Student: The target is YtfE, an iron-sulfur cluster repair protein from Eisenbacteria bacterium. Its site is a mostly helical surface, rich in methionine and valine, with a few charged residues.

Target sequence: MHREQLPELIRLARRVEQVHGERETCPHGLADHLTAMAQELESHMRKEELVLFPMIARGHGAMSGMPISVMRSEHEEHGQALQRLYALTDNITPPRDACTTWRALYTGLRAFRDDLMAHIHTENNILFERFAPADIH

Starting minibinder, 79 residues: MSVSQEQLDASIDFFDDIEREFEKEEKRLERAIKKAESSPGGSGKELKRLKKALRDHRRNWSEFHKFREEIIDELKKKL

Tutor: The structures and binding effects here are inferred by computation, not observed. Each round makes substitutions in the baseline, the best binder so far.

Student: What does Phe67His do in round 1?

Tutor: Phe67, on the binder's second helix, rests against target Pro54, Met55, His60 and Met63. Computed binding goes down. Histidine keeps Met63 but trades the others for Arg58 and Gly59, so the smaller, more polar ring probably suits this largely nonpolar patch less.

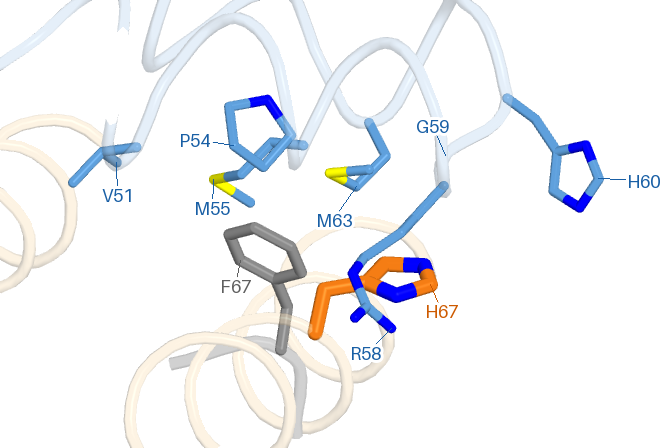
Phe67His near target Met55 and Met63, with the old side chain gray, the new one orange and target residues blue. Each close-up shows one of several predicted models, with close polar atoms joined by dashes; only those that persist from model to model count as bonds in the text.

Student: And Asp17Ser + Phe67Asn in round 2?

Tutor: Asp17, on the first helix, touches target Val70, while Phe67 covers the Met55 patch. The pair lowers computed binding. Serine has no lasting contact, and asparagine lies against target Arg58 and Met63. Lost packing at either position could be responsible.

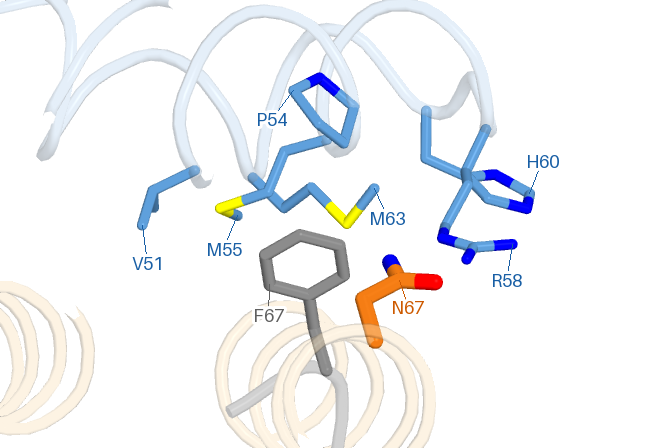
Phe67Asn beside target Met55, Arg58 and Met63.

Student: Round 3 is Phe22Met + Phe67Ile.

Tutor: The first-helix Phe22 meets target Met66, and Phe67 meets the Met55 patch. Computed binding drops. Methionine still reaches Met66, but isoleucine only grazes its patch. Looser packing may explain it, though neither substitution is isolated.

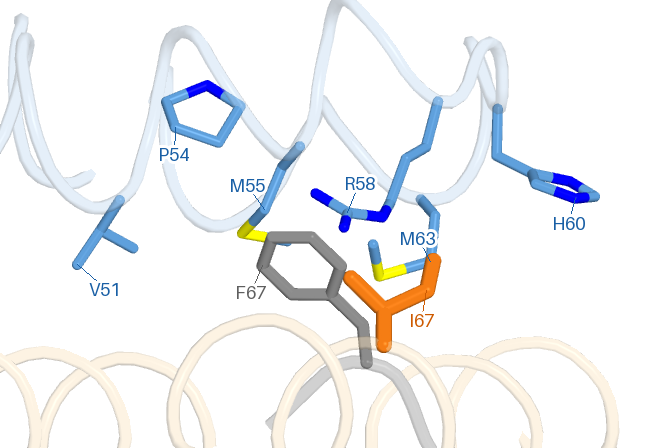
Phe67Ile among target Met55, His60 and Met63.

Student: What about Ile18Phe + Glu74Phe in round 4?

Tutor: Ile18 on the first helix sits against target Met66 and Pro67; Glu74 on the second forms a salt bridge with target Arg58. Computed binding goes down sharply, and the binder cannot be placed reliably. Crowding and loss of the charge pair are both plausible causes.

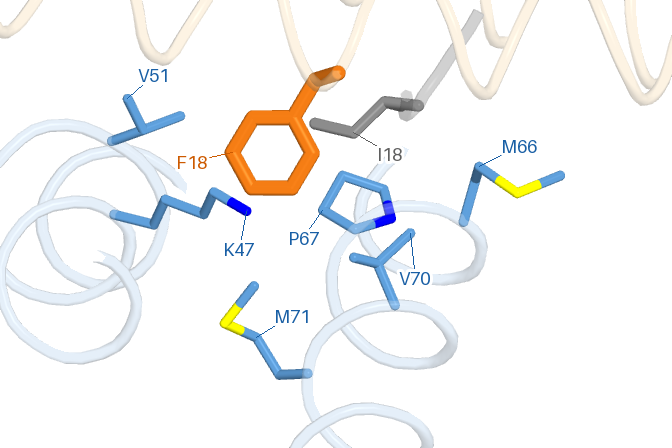
Ile18Phe with target Met66, Pro67 and Val70.

Student: Round 5 brings Phe22Leu + Ala53Ser.

Tutor: Phe22 touches target Met66, while Ala53, on the second helix, has no regular partner. Computed binding falls. Leucine retains Met66 and serine adds no contact, but binder Asn60 loses its hydrogen bond to the target Ala62 backbone. The fit may have shifted, through either substitution.

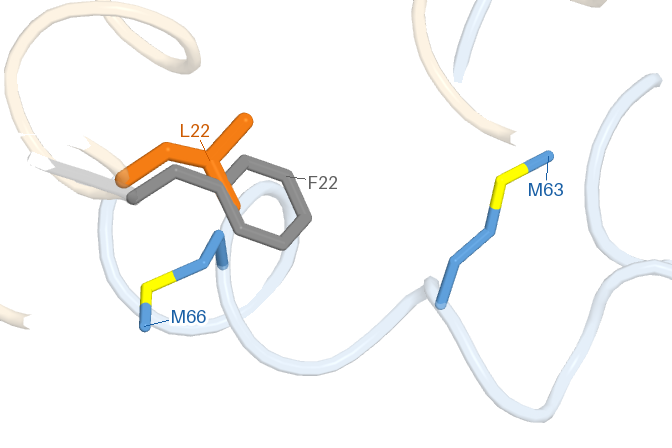
Phe22Leu beside target Met63 and Met66.

Student: How does Asp17Tyr fare in round 6?

Tutor: Asp17 lies against target Val70. With tyrosine, computed binding goes down. The ring also meets Val70, but binder Phe14 loses target Pro67 and Val70, suggesting that the added bulk displaces a neighbor.

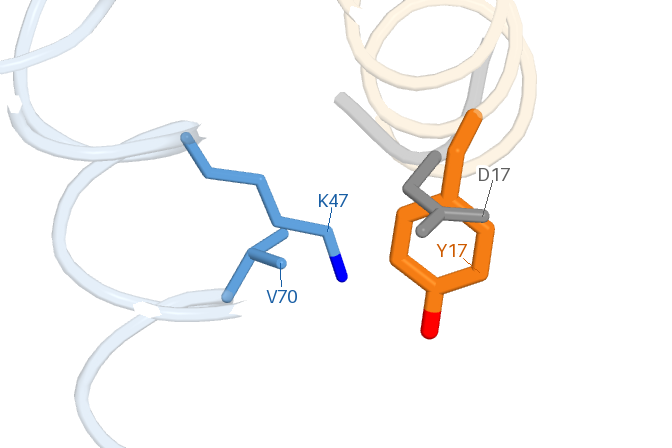
Asp17Tyr near target Lys47 and Val70.

Student: And round 7, Ser11Arg + Glu70Asp?

Tutor: Ser11 on the first helix brushes target Leu50 and Val51; Glu70 on the second brushes target Arg58. Computed binding falls steeply, with no dependable model of the complex. A long, charged arginine may fit poorly beside those nonpolar residues, but the shortened acid could also contribute.

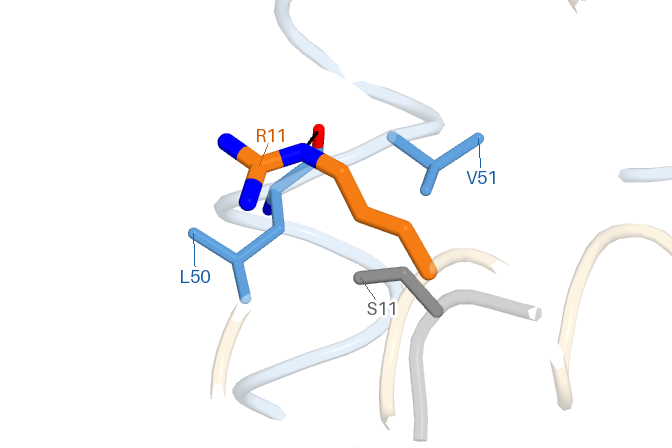
Ser11Arg beside target Leu50 and Val51.

Student: Round 8 is Phe67Leu alone.

Tutor: It replaces the ring lying on target Pro54, Met55, His60 and Met63. Computed binding holds about level, and the baseline stays. Leucine makes only glancing contacts, but binder Phe64 and Ile71 now reach target Met55. That might compensate, although the same contacts appear in rounds 2 and 3, so they cannot fully explain it.

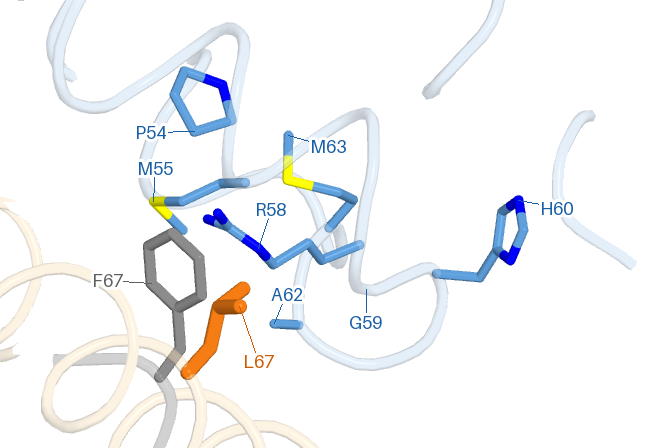
Phe67Leu near target Met55, Arg58 and Gly59.

Student: What happens with Phe22Lys in round 9?

Tutor: Phe22 leans on target Met66. Computed binding goes far down. Lysine still touches Met66, and binder Asp17 gains a salt bridge to target Lys47, but binder Asn60 loses target Ala62 and Met63. A charge is probably unwelcome in this nonpolar packing.

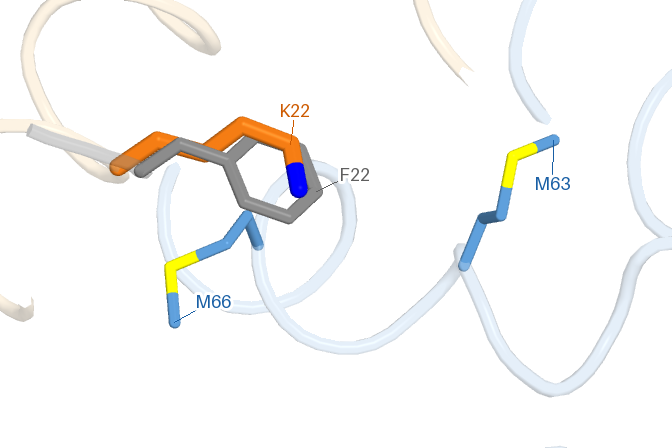
Phe22Lys with target Met63 and Met66.

Student: Round 10 combines Phe64Leu + Phe67Leu.

Tutor: Phe64 skims target Met55 and Met63, which Phe67 covers from one helical turn away. Down goes computed binding. Leu64 stays in light contact, and Leu67 meets target Met55, His60 and Met63. Since Phe67Leu alone is neutral, the Phe64 ring seems to matter, at least beside Leu67.

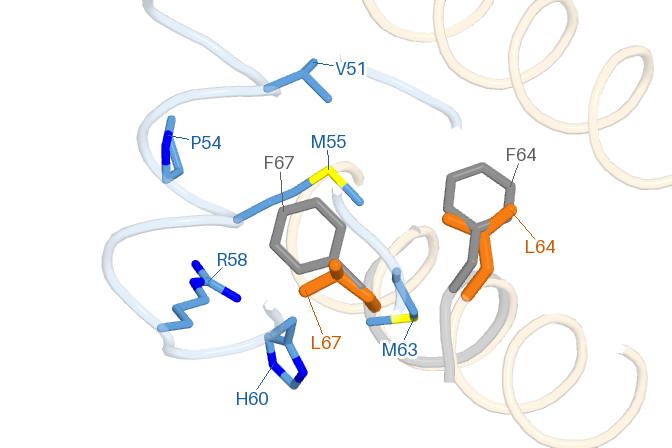
Phe64Leu + Phe67Leu near target Met55, His60 and Met63.

Student: And Phe14Ile + Phe15Tyr in round 11?

Tutor: On the first helix, Phe14 nestles among target Lys47, Val51, Pro67, Val70 and Met71, and Phe15 touches Val51. There is a large drop in computed binding. Isoleucine reaches only target Arg46 and Lys47, while tyrosine hydrogen-bonds to the target Leu50 backbone. Vacating the pocket is a likely cost, though the two effects cannot be separated.

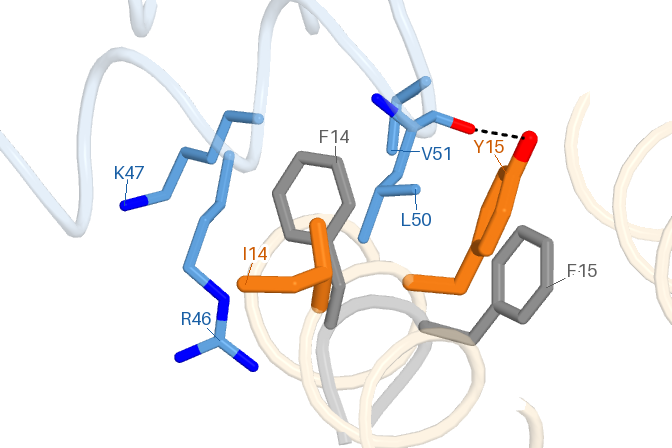
Phe14Ile + Phe15Tyr near target Arg46, Lys47, Leu50 and Val51, with the old binder overlaid on the new pose.

Student: Round 12 has Ser11Leu + Phe14Met.

Tutor: Ser11 just reaches target Leu50 and Val51, and Phe14 fills that same pocket. Computed binding goes down heavily. No trustworthy arrangement emerges, so blaming either the added bulk or the missing ring is conjecture.

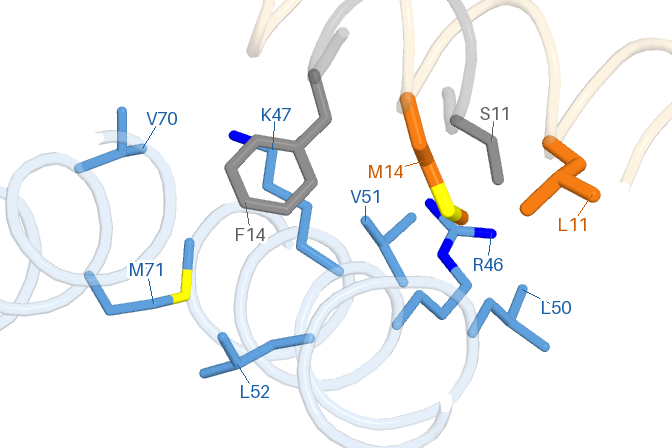
Ser11Leu + Phe14Met among target Leu50, Val51, Val70 and Met71.

Student: What of Glu21Asp + Glu70Lys in round 13?

Tutor: Glu21, on the first helix, touches target Met66 and hydrogen-bonds to Ser69; Glu70 lies at the edge of target Arg58. Computed binding plunges, leaving the binder's placement uncertain. Aspartate may be too short for the hydrogen bond, and lysine may repel the arginine.

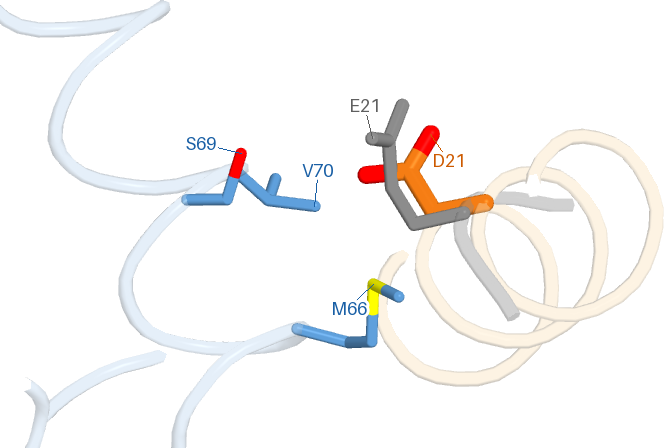
Glu21Asp beside target Met66, Ser69 and Val70.

Student: Round 14 is Phe67Tyr.

Tutor: Phe67 lies on target Pro54, Met55, His60 and Met63. Computed binding goes up, and this becomes the baseline. Tyrosine keeps the latter three contacts and adds hydrogen bonds to the backbone of target Val51 and Met55. The ring apparently preserves the packing while the hydroxyl reaches polar groups, which even nonpolar residues offer through their backbone.

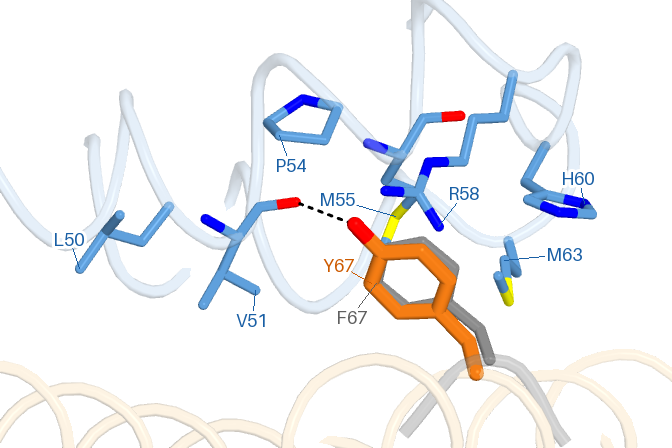
Phe67Tyr among target Val51, Met55, His60 and Met63.

Student: And Tyr67Val in round 15?

Tutor: Tyr67 has those backbone bonds and covers target Met55, His60 and Met63. Valine sends computed binding down, so tyrosine stays. The new side chain touches target Met55, Arg58 and Met63, but it is short and cannot hydrogen-bond, which probably accounts for the loss.

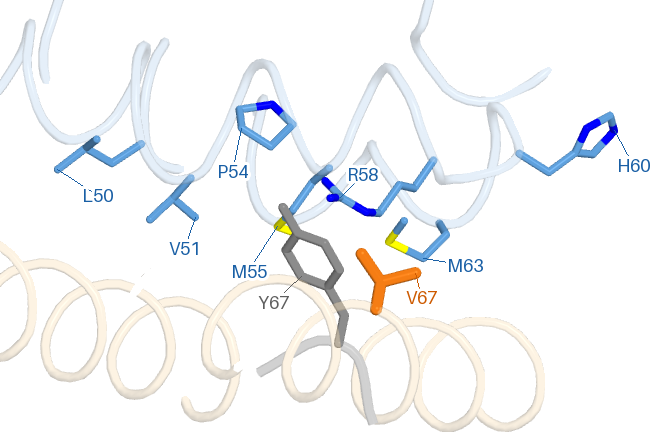
Tyr67Val near target Met55, Arg58 and Met63.

Student: Round 16 pairs Gln7Ala + Ala10Ile.

Tutor: Early in the first helix, Gln7 touches target Arg46 and Leu50 in this baseline, while Ala10 has no consistent contact. Computed binding rises, and both substitutions join the baseline. Ala7 keeps Leu50, and Ile10 takes over Arg46. Isoleucine may pack well along the arginine's hydrocarbon stem, and alanine favors a helix, so either could help.

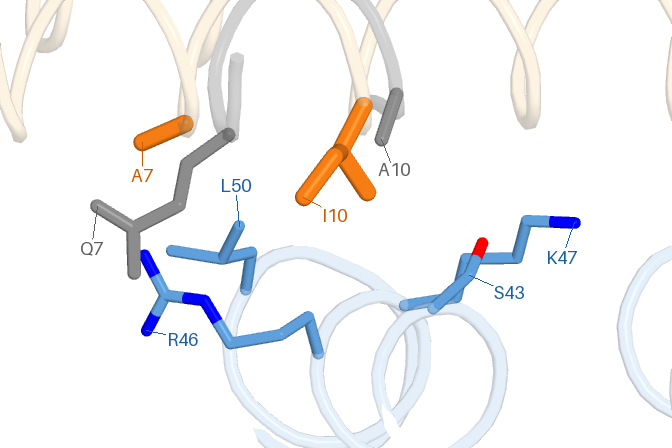
Gln7Ala + Ala10Ile beside target Arg46 and Leu50.

Student: How about Met1Ser + Ser11Ala in round 17?

Tutor: Met1, at the binder's tip, makes no stable contact, and Ser11 grazes target Leu50 and Val51. Computed binding is essentially unchanged, so neither is kept. Ser1 finds no partner and Ala11 only brushes Val51, consistent with little change at the interface.

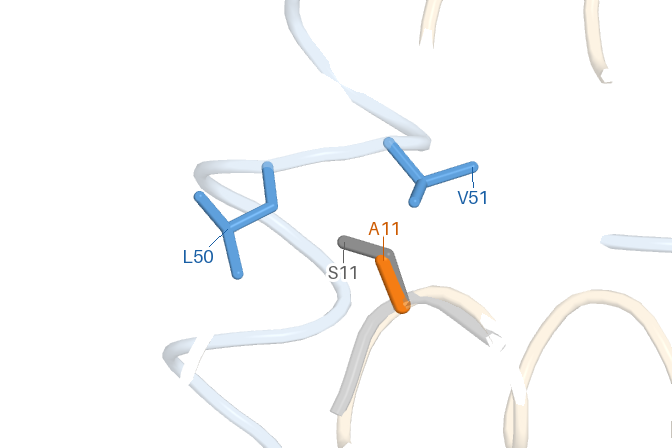
Ser11Ala near target Leu50 and Val51.

Student: And Phe14Trp in round 18?

Tutor: Phe14 occupies the pocket of target Lys47, Val51, Pro67, Val70 and Met71. Computed binding goes down a long way. Tryptophan keeps those contacts and adds target Leu52, but binder Asp17 loses Val70, binder Glu21 loses its bond to Ser69, and binder His57 loses Met66. The larger ring seems to disturb the surrounding interface.

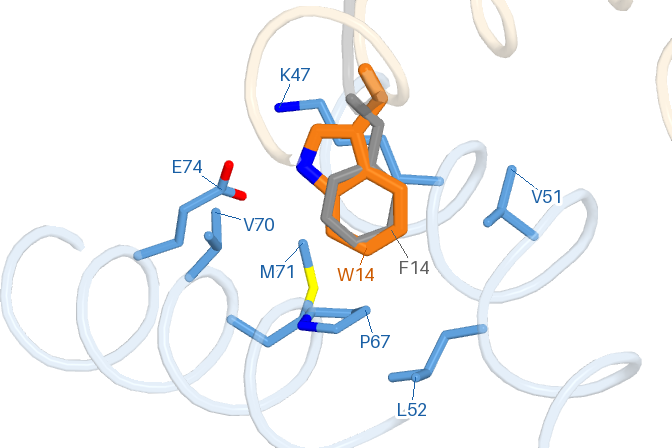
Phe14Trp among target Val51, Leu52, Val70 and Met71.

Student: Which design is best overall?

Tutor: The one carrying Gln7Ala + Ala10Ile + Phe67Tyr. Its computed binding is far above the start's, and its interface is confidently predicted.

Final sequence: MSVSQEALDISIDFFDDIEREFEKEEKRLERAIKKAESSPGGSGKELKRLKKALRDHRRNWSEFHKYREEIIDELKKKL

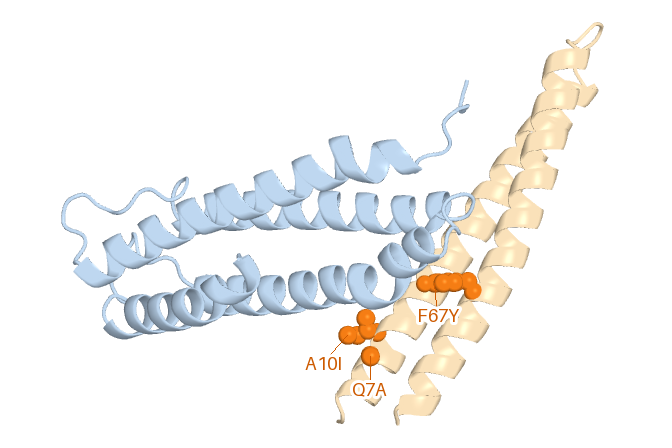
The whole final complex, with the target pale blue, the binder pale orange and side chains that differ from the start as orange spheres.

Student: So what does this target want from a binder?

Tutor: The predictions favor two aromatic anchors: phenylalanine at binder position 14, in the pocket around target Val51 and Val70, and tyrosine at 67, covering target Met55 and Met63 while bonding to the backbone. They also favor keeping binder Phe22 against target Met66 and Phe64 near Met55, and using Ala7 with Ile10 against target Leu50 and Arg46. Polar contacts complete the modelled interface: binder Glu21 with target Ser69, binder Asn60 with the target Ala62 backbone, and binder Glu70 and Glu74 with target Arg58, although none of these positions is varied alone.

The predictions disfavor tryptophan at binder position 14, tyrosine at 17, lysine at 22, and histidine or valine at 67. A side chain here seems to help when it adds a contact while leaving its neighbors' contacts intact.